The target was a probable nicotinate-nucleotide adenylyltransferase from Eubacteriales.

Target sequence: MKSIEKVLVIFGGSFNPPTNSHFSLAEQIYCSFDEVEKVIFMPVSDAYPKKDLLEAKYRVKMLELVCKLNPHFEVSTLEVDSPVLLSSIDTLRRMQKAYEDHKIWLVLGTDNLKVMTSWTCYKEILEGFRCLVLEREDDILEHIIEQDTLLKPYKDRFIKMKESIHSDESATLLRQKLREGKSIRYMLPDEAYFYIIEKGLYTVVPTSHNKIGNNNIL

Starting minibinder: MKLEDLDDDEELSQEELKEIFKKNGVDPKKAEYLRLTKADVKYILEKYPPNLEKALQIYYGKF

This is the structural model for those sequences.
Amino acid sequence: MKSIEKVLVIFGGSFNPPTNSHFSLAEQIYCSFDEVEKVIFMPVSDAYPKKDLLEAKYRVKMLELVCKLNPHFEVSTLEVDSPVLLSSIDTLRRMQKAYEDHKIWLVLGTDNLKVMTSWTCYKEILEGFRCLVLEREDDILEHIIEQDTLLKPYKDRFIKMKESIHSDESATLLRQKLREGKSIRYMLPDEAYFYIIEKGLYTVVPTSHNKIGNNNIL
Amino acid sequence: MKLEDLDDDEELSQEELKEIFKKNGVDPKKAEYLRLTKADVKYILEKYPPNLEKALQIYYGKF
């Protein structure tokens, strides 16, 4: 008997905030592969060593508000709920244990791929899991693999995103606009946008006035 | 903090790790979530870019 193998795609990131770019890409992933049952957003925990990372409860809530509208998106708090920082292999193994009947794909950009062999566990990831690769800039997946003797034996573990429409919204840009009191309306889904405004997120000192319809004082 | 006073396989205390983070521009509170030995820290600082924040991101395989 032959059946389509069901796949869960792990889309990791800071989501600080989540942007239209994140959700557009997740939708394109789901639509590009018949075997993909769900795209699971995996926000990093508060342990993740990155400046200006908003507390995970807010990042998770923004993802949840948007993902409720899409039955093939899901949010996992597996990393957020851990008392210690999980490596990617720790996350993947825990997800695989939770979903024994699925295959797990990890989303990577080519920027990640270029440094992947420096990850403490890259071999374990590639031995157990497939990676869905998003080509960034002018990068070509096949060239990166062919030119890296440590990745070349794992060539069949990499899946190229077939087609994508890129989007330029970045979380860094959105945070900067909010600190400047500028609008980010329509750069992320309205559910996350209004949550940001309601909670006054990303407007910490020195910007005390928010003109995006939340706590506007002048 | 004195790294030369520790066995390479000994896990750094939270105070030691927080001091390393502070000196290298990483929020010391992040140390509460990490378990690193002296050898781990030497490896991270020697192997990865001089930015400890970025080196930790690479070491844990996060993106």
């Amino acid at each position: 008997m032959k059946s389509i193998e069901k796949v869960l795609v792990i889309f990791g990131g800071s989501f600080n905030p989540p942007t239209n770019s994140h959700f557009s890409l997740a939708e394109q992933i789901y639509c590009s592969f018949d075997e993909v049952e769900k795209v699971i957003f995996m926000p990093v925990s508060d342990a993740y060593p990155k400046k200006d990372l908003l507390e995970a409860k807010y990042r998770v809530k923004m993802l949840e508000l948007v993902c409720k509208l899409n039955p093939h998106f899901e949010v996992s708090t597996l990393e957020v709920d851990s008392p210690v920082l999980l490596s990617s292999i720790d996350t993947l193994r825990r997800m695989q244990k939770a979903y024994e009947d699925h295959k797990i794909w990890l989303v990577l950009g080519t920027d990640n791929l270029k440094v992947m062999t420096s990850w403490t566990c890259y071999k374990e990831i590639l031995e157990g899991f497939r990676c869905l690769v998003l080509e960034r800039e002018d990068d070509i997946l096949e060239h990166i693999i062919e030119q890296d003797t440590l990745l070349k034996p794992y060539k069949d573990r990499f899946i190229k995103m077939k087609e994508s429409i890129h989007s330029d919204e970045s979380a860094t840009l959105l945070r900067q606009k909010l600190r400047e009191g500028k609008s980010i309306r329509y750069m992320l889904p309205d559910e996350a946008y209004f949550y940001i405004i309601e909670k006054g997120l990303y407007t910490v000192v020195p910007t005390s006035h928010n003109k995006i319809g939340n706590n506007n004082i002048l | 903090m004195k790294l030369e006073d520790l066995d390479d396989d000994e896990e750094l205390s939270q105070e030691e790790l927080k001091e390393i983070f502070k000196k290298n521009g990483v929020d010391p509170k992040k140390a509460e979530y990490l378990r690193l030995t002296k050898a781990d820290v030497k490896y991270i600082l020697e192997k990865y870019p001089p930015n400890l924040e970025k080196a930790l991101q690479i070491y844990y395989g996060k993106f």

All structures and binding outcomes here were predicted by a model, and none was measured.

The first design changed the binder by Y59H+Y60F+F63S. Y59 had packed against and hydrogen-bonded to target T120, Y60 had rested on target L85 and S87 with a backbone bond to S88, and F63 had touched target N112 and W119. The combination scored below the starting design, which remained the running best. No reliable binding pose emerged, so the loss could not be traced to any one substitution.

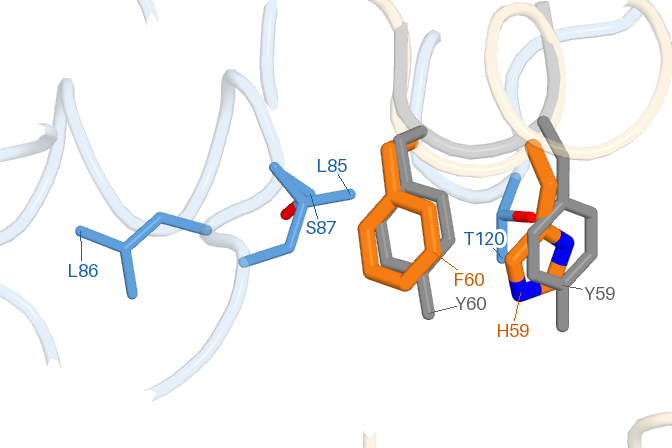
Y60F and Y59H beside target L85, L86, S87 and T120, with old side chains in gray, new ones in orange and target residues in blue. These views use one predicted model apiece and draw its polar contacts as dashes; the text counts only contacts that most of the models share.

In V26W+K62N, the original valine had only grazed target P49. Binder K62 had formed a salt bridge with target E79, hydrogen-bonded to T91 and the L86 backbone, and lain against target Y48 and S87. The calculation disfavored the pair, and the binder could not be placed with confidence. Short, neutral asparagine probably could not replace the lysine's reach and charge, although the bulky tryptophan may also have interfered.

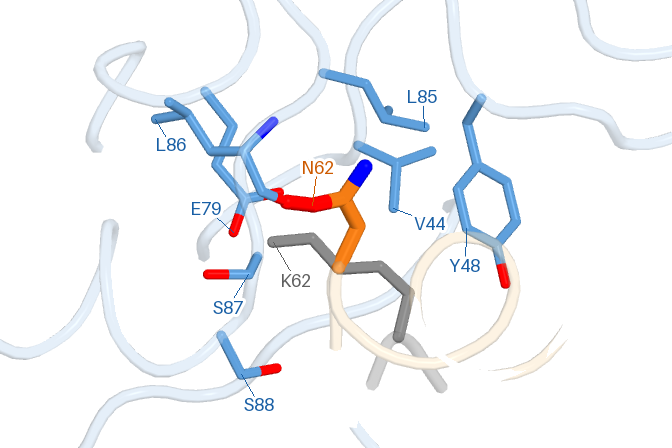
K62N among target Y48, E79, L86 and S87.

E32A removed a charge from the binder's second helix, where the glutamate had no lasting contact with the target. It was predicted to be tolerated, scoring about level with the running best, and was not kept. The alanine also stayed clear of the target. Elsewhere, binder Y48 gained a hydrogen bond to target S118 and binder I58 met target V115, but these extra contacts brought no evident benefit.

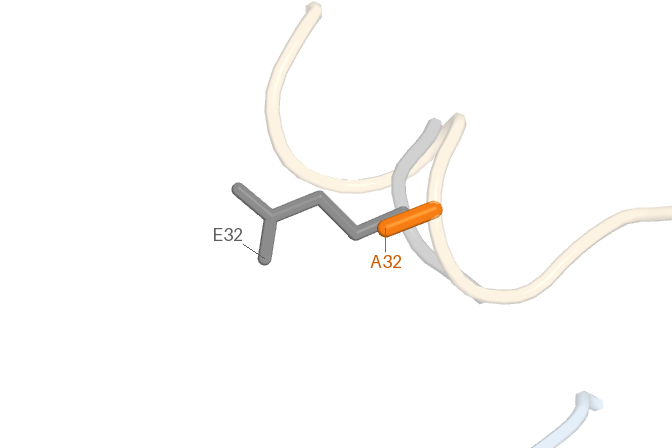
E32A, with no target residue near enough to be drawn.

Next came L34I+I58N+Y59H. Binder L34 had touched target L85, I58 had leaned on target S118, and Y59 had held target T120 through packing and backbone hydrogen bonds. The modelled interface improved, and this design became the running best. I34 kept the L85 contact, N58 packed against target W119 and made a backbone-to-backbone bond with T120, and H59 both touched and hydrogen-bonded to T120. The polar pair may have fitted this target loop better, though the three contributions were not separated.

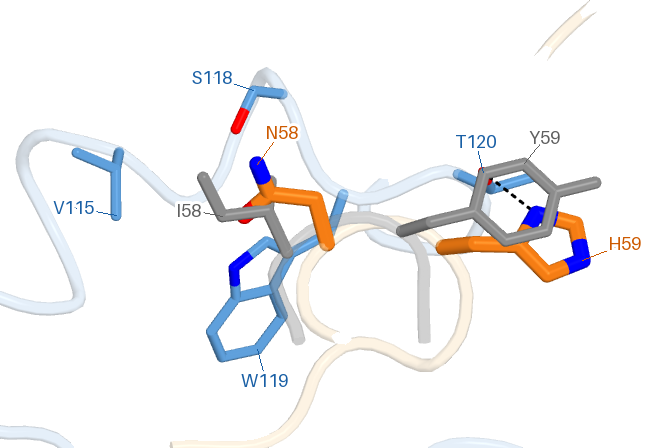
I58N and Y59H next to target V115, S118, W119 and T120.

K22E+Y33R was built on that design. Binder K22 had made no persistent target contact, while Y33 had sat against target A47 and V84 and paired its backbone with that of L85. The substitutions were predicted to stabilize the complex, and both were carried forward. R33 retained the A47 contact and the L85 bond, packed against P83 in place of V84, and added hydrogen bonds to the backbones of target V80 and S82. Arginine's long side chain ends in donors well suited to exposed carbonyls. That made it the likelier source of the gain, since E22 remained off the interface, but neither was tested alone.

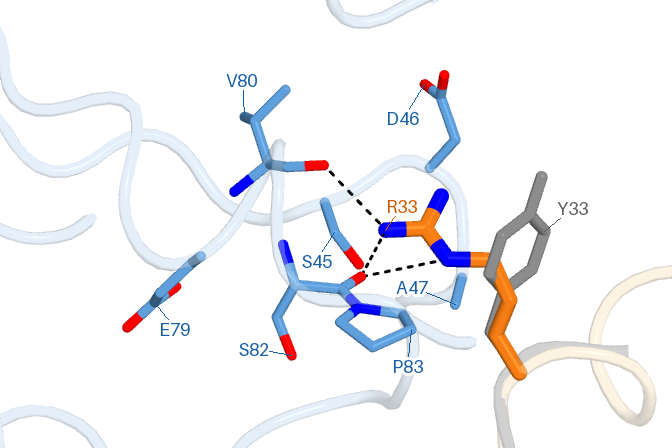
Y33R with target A47, E79, V80, S82 and P83.

The single substitution K30Q replaced a lysine in the second helix that had lain along target A47, Y48 and P49 and hydrogen-bonded to the backbones of D46 and Y48. It scored far below the running best. The model found no dependable pose for the complex. Glutamine can donate hydrogen bonds, but it is shorter and uncharged, which suggested that this target loop needed an ammonium group held close to its carbonyls.

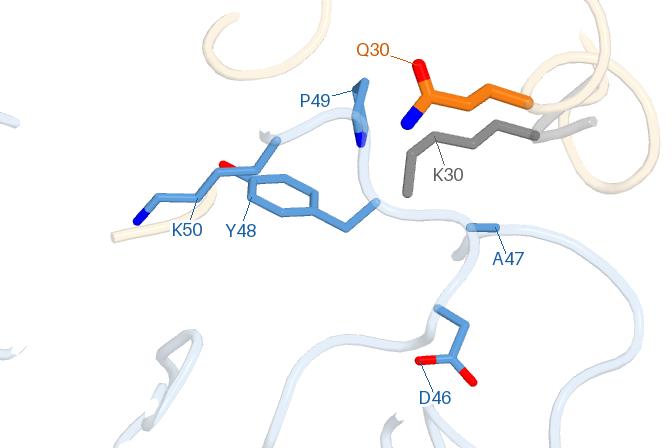
K30Q beside the target loop from D46 to K50.

K30M+H59L+Y60N+F63E changed the same lysine along with three residues near the binder's C terminus. H59 had bonded to target T120, Y60 had covered target L85 through S87, and F63 had touched target G12 and N112. This set was predicted to be severely damaging, and it left the binding mode unresolved. Methionine and leucine gave up side-chain hydrogen-bond donors, while asparagine and glutamate gave up aromatic surface. Any of these losses could have contributed.

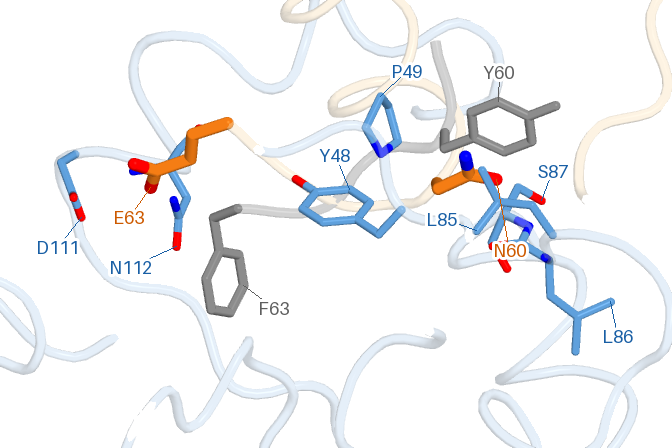
F63E and Y60N, laid onto the earlier design's pose, near target Y48, L85, L86, S87 and N112.

Y60R was then made alone, at the end of the binder's fourth helix. The tyrosine had packed against target L85, L86 and S87, with a backbone bond to S88. The modelled interface deteriorated sharply, and no trustworthy pose remained. A flexible, charged side chain was apparently a poor replacement for a flat ring on this partly nonpolar surface.

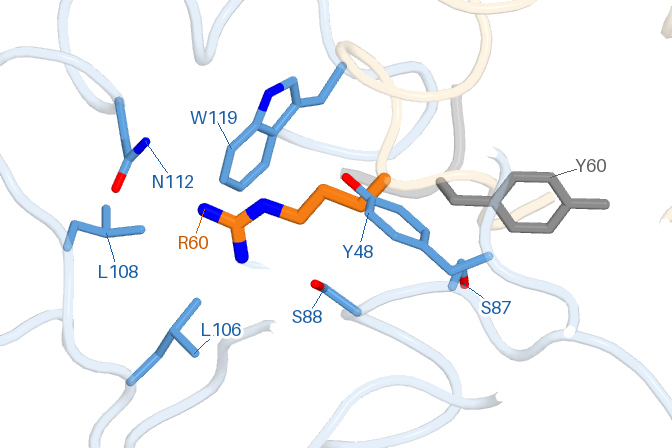
Y60R, laid onto the earlier design's pose, with target Y48, S87, S88, N112 and W119.

L3W+K18A+Y60F+F63S combined two binder positions that lacked stable target contacts, L3 and K18, with the tyrosine on target L85 through S87 and the phenylalanine on target G12 and N112. The calculation favored this design, making it the running best. F60 preserved the packing against L85 and S87 and the backbone bond to S88, so the tyrosine hydroxyl appeared dispensable. S63 only brushed the target, W3 and A18 stayed off it, and binder Y48 lost its bond to the target S118 backbone. These contacts did not explain the gain. Y59H, Y60F and F63S, disfavored together in the starting sequence, were now all present, showing that their effect depended on the rest of the binder.

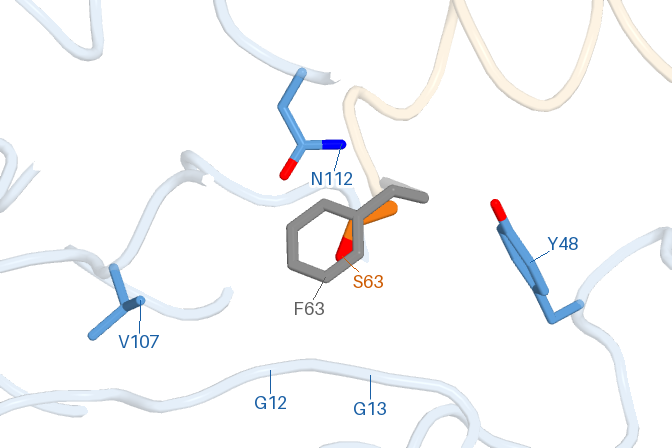
F63S near target G12, G13, Y48, V107 and N112.

K62L exchanged the lysine that had paired with target E79, packed against target Y48 and S87, and hydrogen-bonded to target Y48 and L86. It was predicted to destabilize the complex and was dropped. Leucine kept none of those interactions and made only glancing contact with target S88. Because this substitution stood alone, it pointed directly to the value of K62, most likely as a long, positive partner for E79.

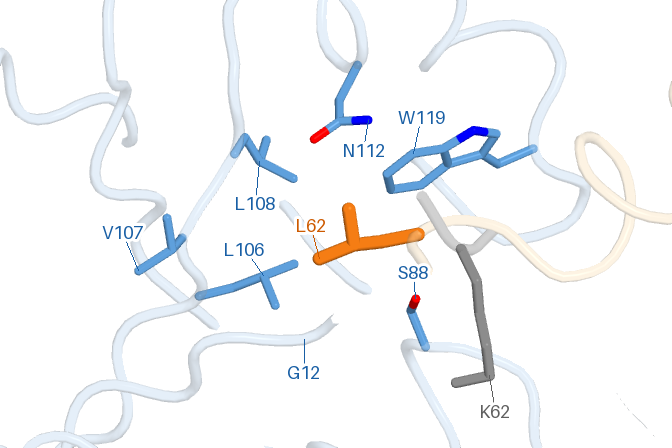
K62L with target G12, S88, L106, L108, N112 and W119.

E53W+N58T+F60M+G61L altered the fourth helix and the loop after it. Binder E53 had touched target P49 and K50 and bonded to the K51 backbone, N58 had met target W119, F60 had covered target L85 and S87, and the G61 backbone had bonded to target S88. The design was strongly disfavored, with no convincing placement on the target. Crowding at the former glycine and loss of the ring at 60 were plausible causes, but the other two substitutions could not be excluded.

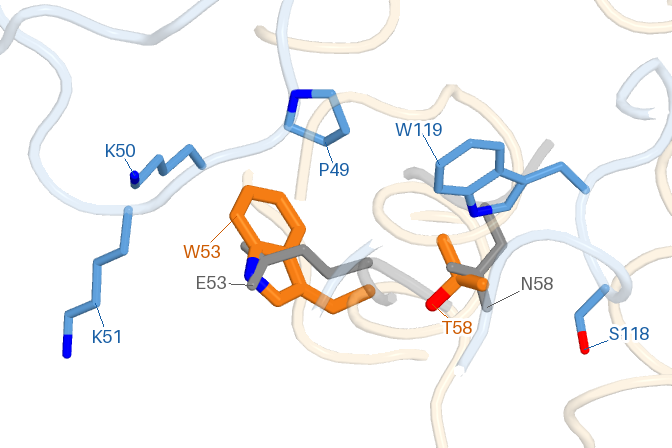
E53W and N58T with target P49, K50, K51, S118 and W119.

N58E+F60W revisited two of those residues, the asparagine against target W119 and the phenylalanine against target L85 and S87. The pair scored far below the running best. W60 kept the earlier contacts and added packing against target L86 and a hydrogen bond to the L85 backbone. However, E58 merely skimmed W119 and its neighbors, and binder K62 lost its bond to the target L86 backbone. The larger ring may have disturbed the lysine, or the new charge may have suited the W119 loop poorly. Richer contacts at one residue did not make a better design.

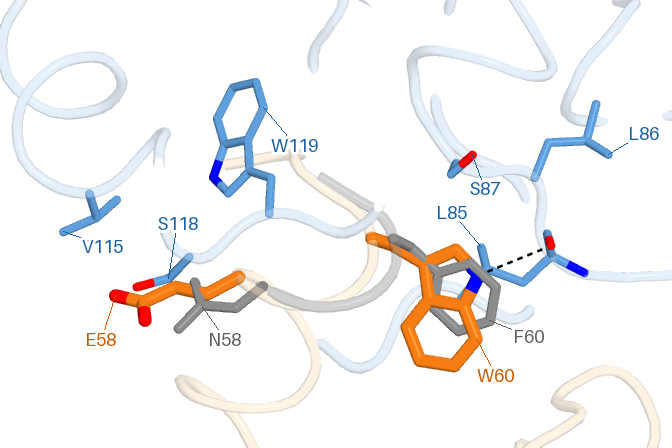
F60W and N58E beside target L85, L86, S87, V115, S118 and W119.

In R35P+E53L+Q57V+K62I, every replaced residue had touched the target. R35 had rested on target V84, E53 and Q57 had packed and hydrogen-bonded along the target's Y48 to K51 stretch, and K62 had bridged to target E79. The substitutions were predicted to destabilize the complex greatly, and the pose became uncertain. Losing the salt bridge was consistent with the other results at 62, while the removal of further polar groups and proline's backbone restraint may have added to the cost.

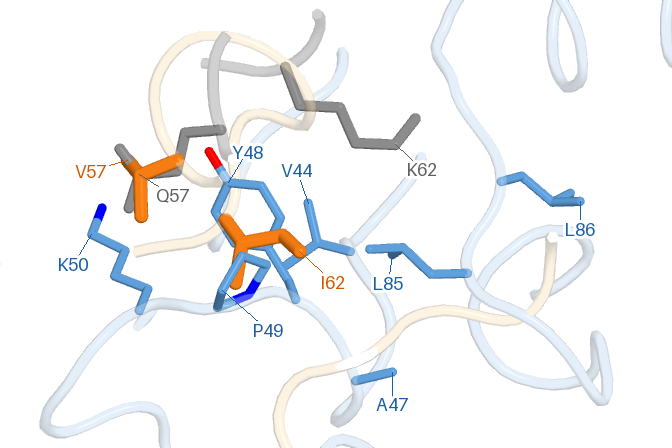
K62I and Q57V, laid onto the earlier design's pose, near target A47, Y48, P49, L85 and L86.

L12A shortened a binder loop residue that had no regular contact with the target. The modelled interface was essentially unchanged, and the running best kept its leucine. A12 did not engage the target either, which probably accounted for the indifference.

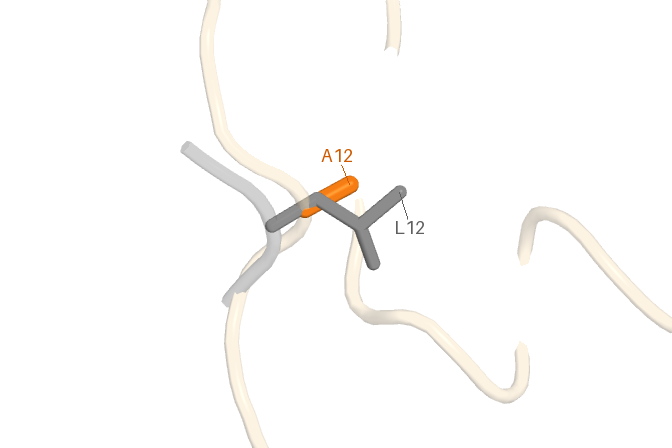
L12A, with no target residue within drawing range.

A55G removed a methyl group from the fourth helix, at a position that likewise lacked a steady target partner. It was predicted to be advantageous and was adopted. G55 formed no lasting contact, and binder E53 lost its hydrogen bond to the target K51 backbone, so the contacts offered no explanation. Glycine usually weakens a helix, and any benefit from added flexibility here remained conjecture.

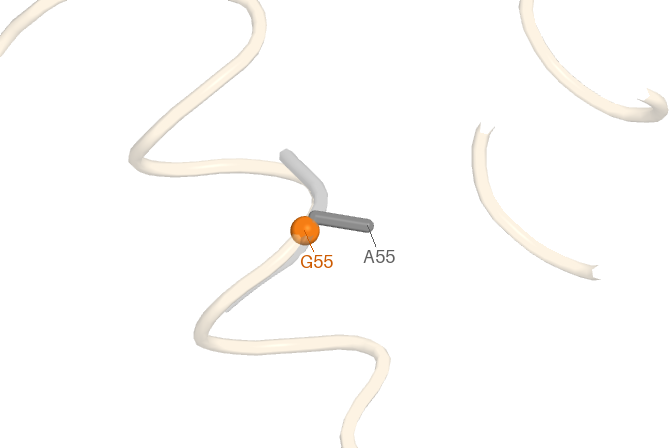
A55G, with no target residue close enough to appear.

That design was the overall best. It carried L3W+K18A+K22E+Y33R+L34I+A55G+I58N+Y59H+Y60F+F63S, scored far above the start and had a confidently predicted interface.

Final minibinder: MKWEDLDDDEELSQEELAEIFEKNGVDPKKAERIRLTKADVKYILEKYPPNLEKGLQNHFGKS

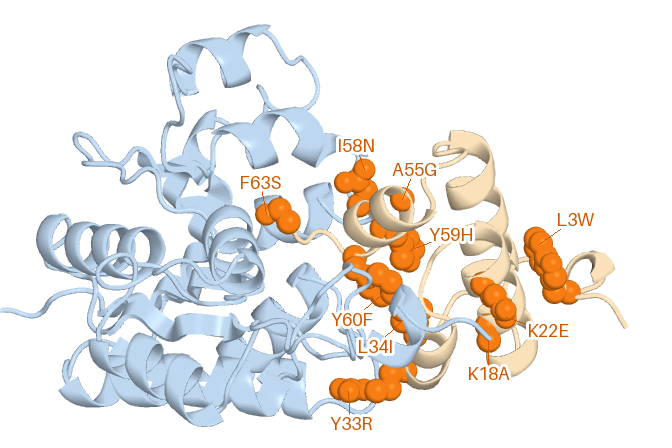
The whole final complex, with the target in pale blue, the binder in pale orange and side chains that differ from the start as orange spheres.

Taken together, the predictions favored long, positive side chains at three binder positions: K30 against the backbone of target D46 and Y48, K62 against target E79, and R33 against the backbone of target V80 and S82. Single substitutions supported both lysines, whereas the arginine arrived with a partner. Position 60 was best served by phenylalanine or tyrosine lying on target L85 and S87, with an aliphatic residue at 34 also touching L85. The polar N58 and H59 suited target W119 and T120, at least in combination with other substitutions. E53, L56 and Q57 lined the target loop around P49, the backbones of 60 and 61 held target S88, and position 63 could be as small as serine, which hydrogen-bonded to target N112 in the final model.

The predictions argued most clearly against neutral replacements for either lysine and against arginine at 60. With less certainty, because the substitutions came in groups, they also disfavored tryptophan or other non-aromatic residues at 60, a negative charge at 58, bulk at 61 and hydrophobic residues at 53 and 57.